Researcher: One isoleucine on the target, a two-component response regulator from Rhodobacterales, lies against both helices of our 70-residue minibinder. I'd like to work through changes around it and across the rest of the site.

The target sequence is: MARILIADDDPSYHQAFYAAVEVLGHEAVGVASSDKVVPALKEQRFDILFLDVLMPGGGAISTIHAVRAVDADLPIVIITGNAAVFDSPIVSEGLRMAQARVPKTAGLDDLRRVIDDLLA

The starting binder is: NLHLLFKSEEEAQGMKDRFDKAWDATTIQLGEIAKEIEETGSEDAKELYKVIQQHFDDAMIFYIDTFINN

Modeller: That is target I90. The binder's first helix covers it and its neighbours, from S88 to G94, while the second also reaches target V53, L54 and the region from G59 to H65. All structures and binding effects here come from computation rather than measurement. Each candidate is compared with the reference, meaning the best design so far.

Researcher: Binder F62, in the second helix, rests against target H65. What happens to affinity with F62R?

Modeller: Predicted affinity falls, so the starting design remains the reference. No reliable bound arrangement emerges. A flexible, charged arginine is probably a poor substitute for a flat, nonpolar ring against the histidine.

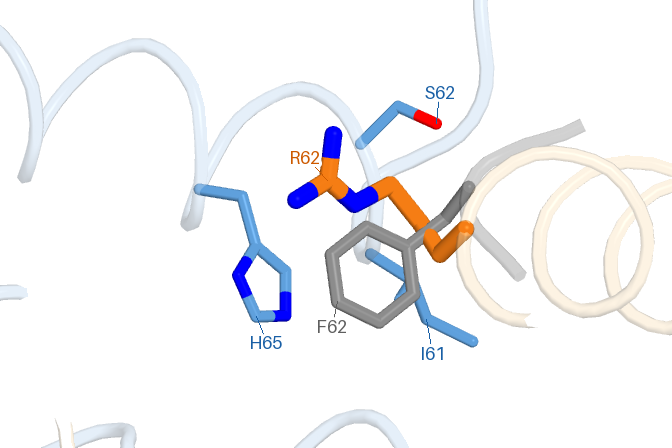
F62R is shown with the old side chain in gray, the new one in orange, and target I61, S62 and H65 in blue. The close-ups each come from a single predicted structure, whose polar contacts are dashed; some don't hold up in repeat predictions, and the text doesn't count them.

Researcher: Binder D58, in the same helix, hydrogen-bonds to the target backbone from G59 through S62 and to the S62 side chain. The binder's own I61 has no steady contact. Does D58A+I61V bring stronger binding?

Modeller: No, predicted binding weakens greatly, and the binder's placement becomes uncertain. Aspartate suits the start of a target helix, where backbone NH groups need partners, and alanine cannot accept those bonds. That is the likely cause, though the two changes aren't separated.

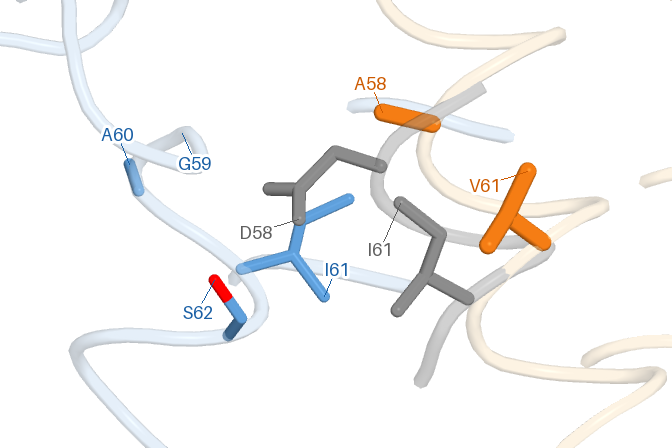
The binder changes D58A+I61V are shown with target G59, A60, I61 and S62.

Researcher: Binder R18, in the first helix, forms a salt bridge with target E93 but lies near the like-charged R96. Can R18L+D58E, which also alters the backbone-binding aspartate, be regarded as beneficial?

Modeller: No, it is predicted to be highly detrimental, with no dependable model of the complex. Leucine cannot form the salt bridge, and glutamate keeps its charge but may be too long to meet the backbone properly. Either or both could be responsible.

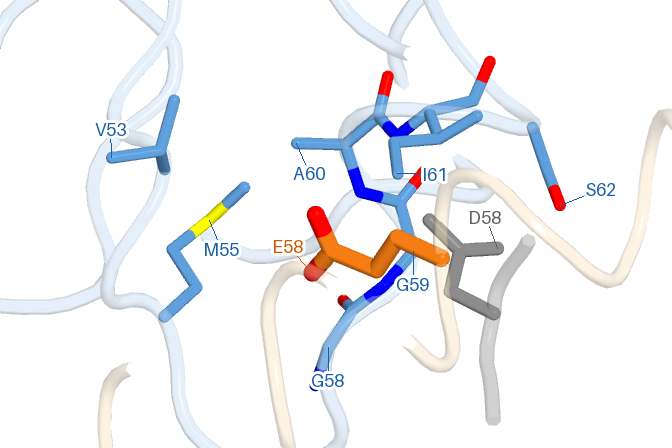
D58E is laid onto the earlier design's pose, near target V53 and G59 through S62.

Researcher: R18Y alone replaces that same partner of target E93. Keep or toss?

Modeller: Toss; computed binding worsens sharply, and the new contacts can't be trusted. Tyrosine removes any repulsion from target R96, but the attraction to E93 presumably matters more.

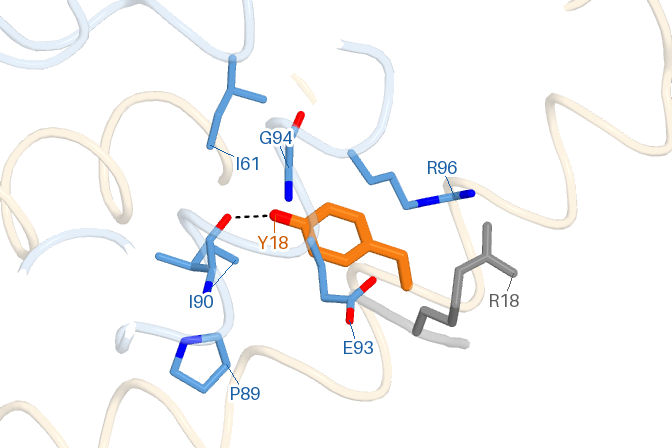
R18Y is shown with target P89, I90, E93 and R96.

Researcher: Binder T26, in the first helix, touches target I90 and hydrogen-bonds to its backbone. What's the effect of T26M?

Modeller: Negative, and strongly so in the prediction. The binder finds no clear seat on the target. Methionine lacks the hydroxyl for that bond, and its length may also crowd the spot.

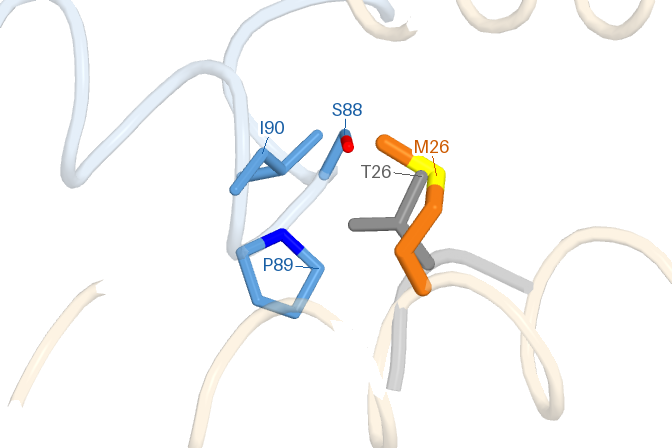
T26M is shown beside target S88, P89 and I90.

Researcher: Back at the binder ring that lies on target H65, what happens to affinity with F62P?

Modeller: It is predicted to fall, with no well-defined complex. Proline removes the aromatic face and tends to distort helices, and both effects may contribute.

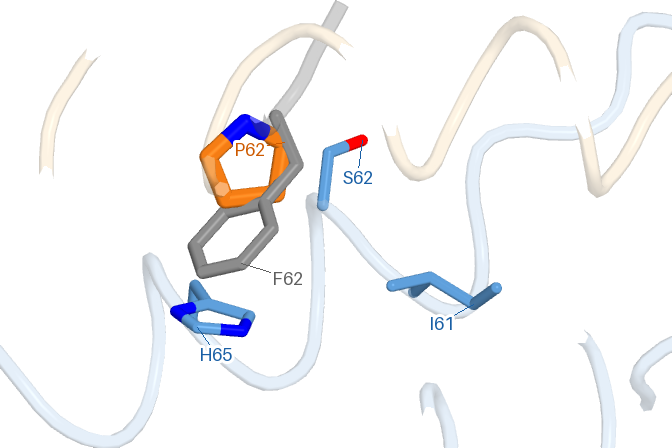
F62P is shown near target I61, S62 and H65.

Researcher: Does F62N, putting a small amide opposite target H65, bind more strongly than the reference?

Modeller: No, modelled binding weakens a great deal, again without a trustworthy arrangement. Asparagine is probably too short and polar to replace the ring's packing.

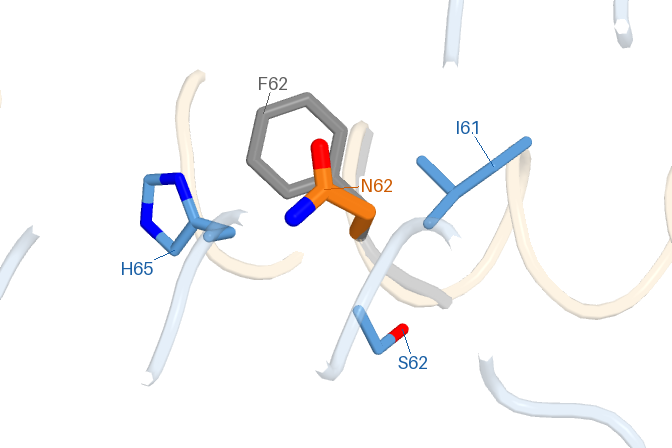
F62N is shown with target I61, S62 and H65.

Researcher: Binder V51, in the second helix, sits against target L54 and V85. Can V51L be regarded as beneficial?

Modeller: Yes, it is predicted to be beneficial, and this candidate becomes the reference. Leucine keeps target L54 and touches N82 in place of V85. Elsewhere, binder M15 meets target H65, binder A59 meets target I61, and binder D58 adds a backbone hydrogen bond to target S62. The longer nonpolar side chain may help the whole binder settle more snugly.

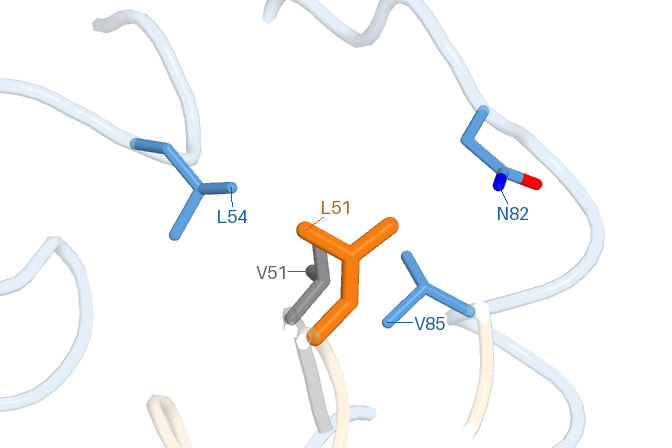
V51L is shown among target L54, N82 and V85.

Researcher: Further along that helix, binder Q54 has no steady contact, and F56 only grazes target I90. Q54I+F56Y: keep or toss?

Modeller: Keep; predicted binding improves, and both changes join V51L in the reference. Binder I54 now lies against target L54, while Y56 still only brushes target I90. The extra backbone bond from binder D58 disappears. The new nonpolar contact is a plausible explanation, but neither change can be credited alone.

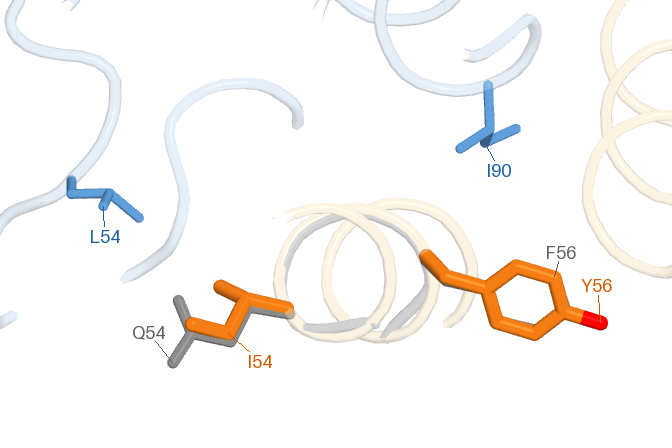
Q54I+F56Y is shown with target L54 and I90.

Researcher: I54Y+D58L replaces that new partner of target L54, along with the aspartate bonded to the backbone of target A60, I61 and S62. Its effect?

Modeller: Negative, by a large computed margin, and the docking becomes uncertain. Leucine is close to aspartate in shape but its side chain cannot hydrogen-bond, which probably leaves the target backbone unsatisfied. The tyrosine's share is unknown.

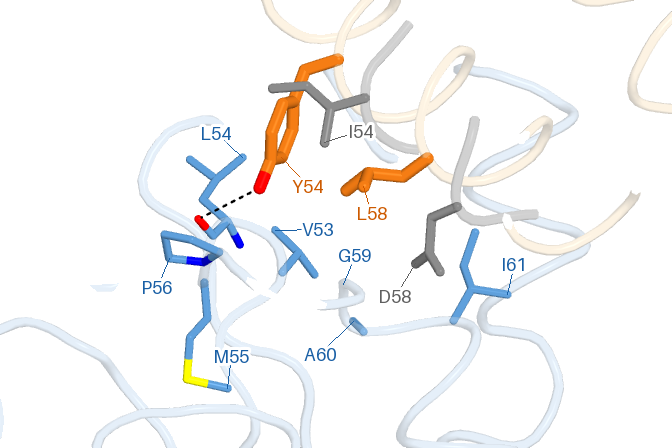
I54Y+D58L is shown with target V53, L54, G59, A60 and I61.

Researcher: What happens to affinity when that backbone-binding aspartate alone is changed, as D58F?

Modeller: Predicted affinity falls steeply, with no credible bound structure. A bulky ring offers nothing to the target's NH groups. Together with the paired changes, this suggests that the site needs both the carboxylate and its short reach.

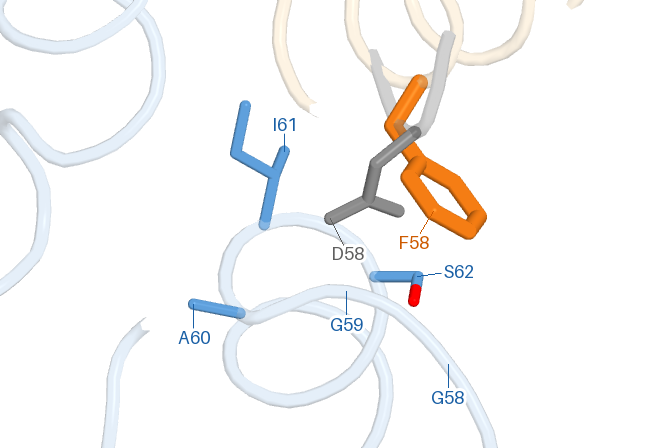
D58F is shown beside target G58 through S62.

Researcher: In the reference, F19 of the binder's first helix nestles against target I61, I90, E93 and G94. Does F19Y bring stronger binding?

Modeller: No, binding is predicted to weaken. Tyrosine keeps target I90 and E93 but loses I61 and G94. Binder A22 also leaves target E93, and binder R18 comes against target R96. The added hydroxyl probably fits poorly in this close, largely nonpolar space.

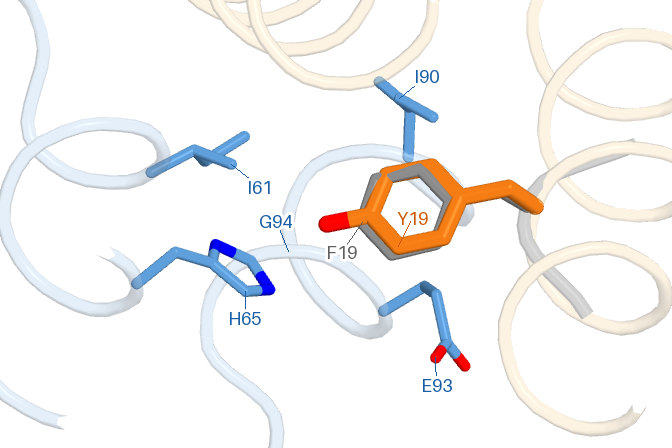
F19Y is shown among target I61, H65, I90, E93 and G94.

Researcher: Binder T26 still touches target I90 and bonds to its backbone. Can T26I be regarded as beneficial?

Modeller: No, it is computed to be very detrimental. Isoleucine still touches I90, but the hydrogen bond is gone, and binder M15, F19 and A22 lose target H65, I61 and E93, respectively. Since isoleucine keeps threonine's branching and methionine also fares badly, the hydroxyl seems to be what holds the helix in position.

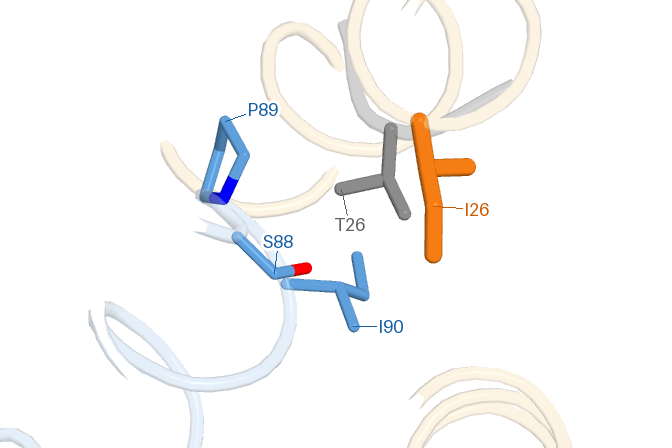
T26I is shown with target S88, P89 and I90.

Researcher: F62H keeps an aromatic ring where the binder meets target H65. Keep or toss?

Modeller: Toss; predicted binding worsens greatly, and no convincing complex forms in the model. Being aromatic apparently isn't enough when the ring is smaller and more polar.

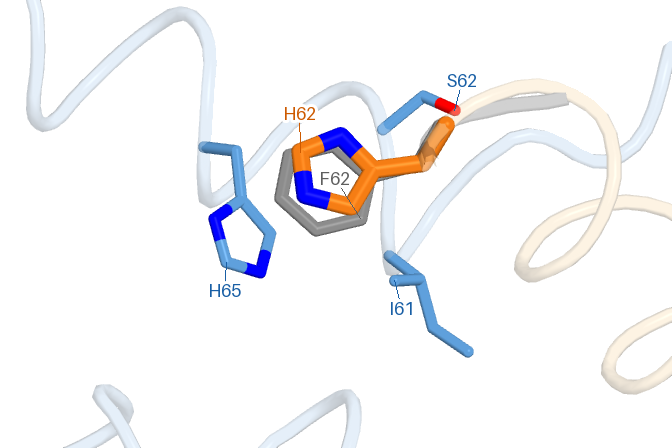
F62H is shown near target I61, S62 and H65.

Researcher: Binder W23, in the first helix, leans on target I90. What's the effect of W23F?

Modeller: Positive, as predicted, so W23F is carried into the reference. Phenylalanine still leans on I90, while binder F19 loses touch with target I61. The contacts don't explain the gain, although the smaller ring may fit more easily.

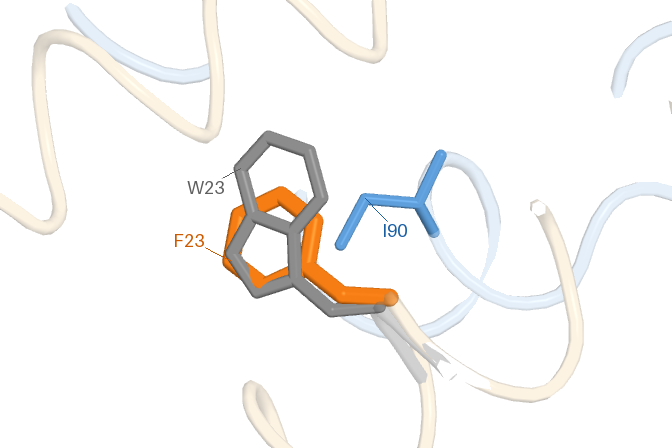
W23F is shown beside target I90.

Researcher: Binder L48, in the second helix, covers target A84 and V85. What happens to affinity with L48F?

Modeller: Predicted affinity holds about steady, so the reference keeps leucine. Phenylalanine covers the same residues, and binder L51 and I52 gain contact with target V85. Leucine may already bury this small nonpolar patch well enough that extra contact adds little.

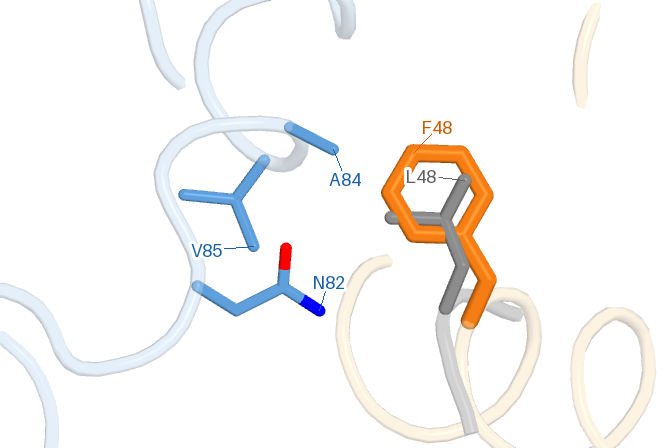
L48F is shown with target N82, A84 and V85.

Researcher: Does F62T, replacing the ring on target H65 with a short, branched side chain, bring stronger binding?

Modeller: No, computed binding weakens sharply. Threonine touches both target H65 and I61, and binder H55 gains a hydrogen bond to the backbone of target V53, so the contacts alone don't account for it. Every replacement at this position points to a preference for phenylalanine's broad, nonpolar face.

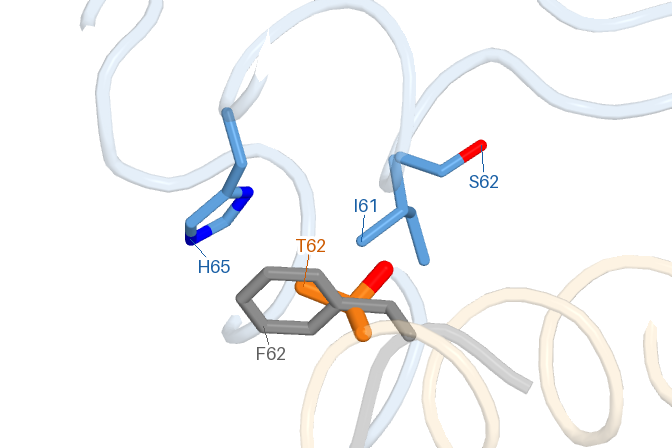
F62T is shown beside target I61, S62 and H65.

Researcher: Binder F19 now rests on target I90, E93 and G94. Can F19H be regarded as beneficial?

Modeller: No, it is predicted to be detrimental. Histidine retains only target E93, giving up I90 and G94. As with tyrosine, a more polar ring seems less suited to this surface.

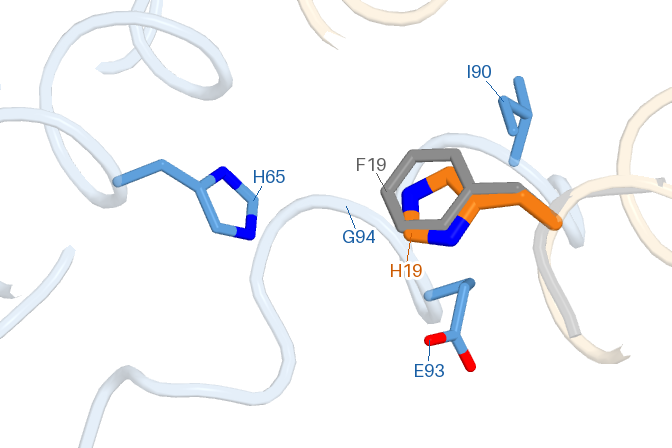
F19H is shown with target H65, I90, E93 and G94.

Researcher: Binder L2, in the opening loop, makes no steady contact with the target. L2I: keep or toss?

Modeller: Either. Predicted binding is essentially unaffected, and the reference keeps leucine. Isoleucine makes no lasting contact either, so the change probably lies too far from the interface to matter.

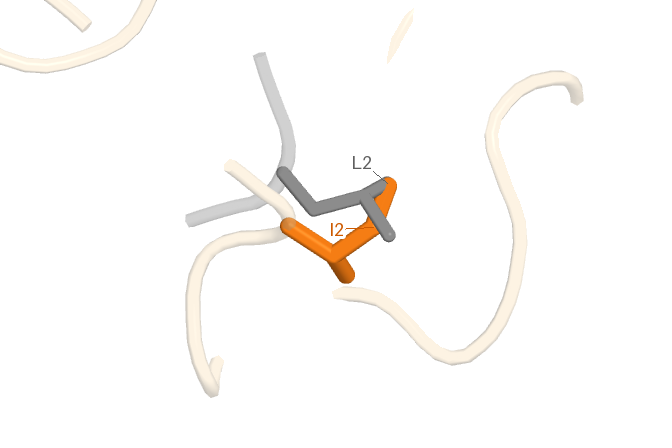
L2I is shown with no target residue close enough to be drawn.

Researcher: Which design comes out best overall?

Modeller: The one carrying W23F+V51L+Q54I+F56Y. It is predicted to bind far better than the start, with a confidently modelled interface.

Its sequence is: NLHLLFKSEEEAQGMKDRFDKAFDATTIQLGEIAKEIEETGSEDAKELYKLIQIHYDDAMIFYIDTFINN

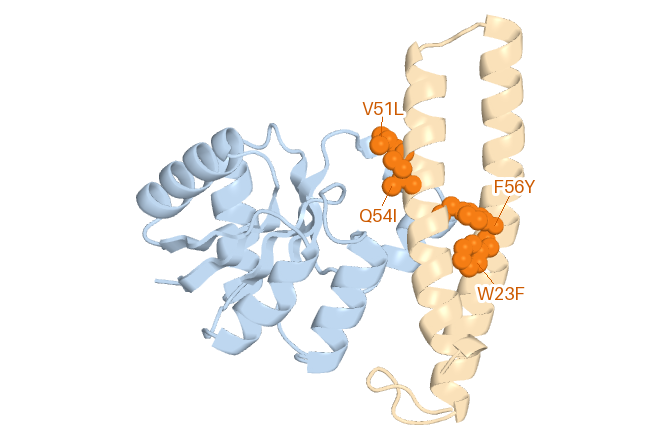
The whole final complex is shown with the target in pale blue, the binder in pale orange, and the side chains of W23F+V51L+Q54I+F56Y as orange spheres.

Researcher: So what does this target want from a binder?

Modeller: The predictions favor precise polar anchors around a nonpolar centre. On the binder, that means aspartate at 58 for the backbone of target A60 through S62, threonine at 26 for the backbone of target I90, and arginine at 18 for target E93. They favor phenylalanine at binder positions 19 and 23 around target I90, and at 62 against target H65.

Along the binder's second helix, leucine is preferred to valine at 51, and leucine or phenylalanine serves at 48. Binder I54 and Y56 are favored as a pair, although in the final model Y56 rests on target I90 and I54 has no steady contact.

The changes to avoid, by these predictions, are those that remove or lengthen the binder's aspartate, take away the hydroxyl at 26 or the charge at 18, make the ring at 19 more polar, or give up the phenyl ring at 62.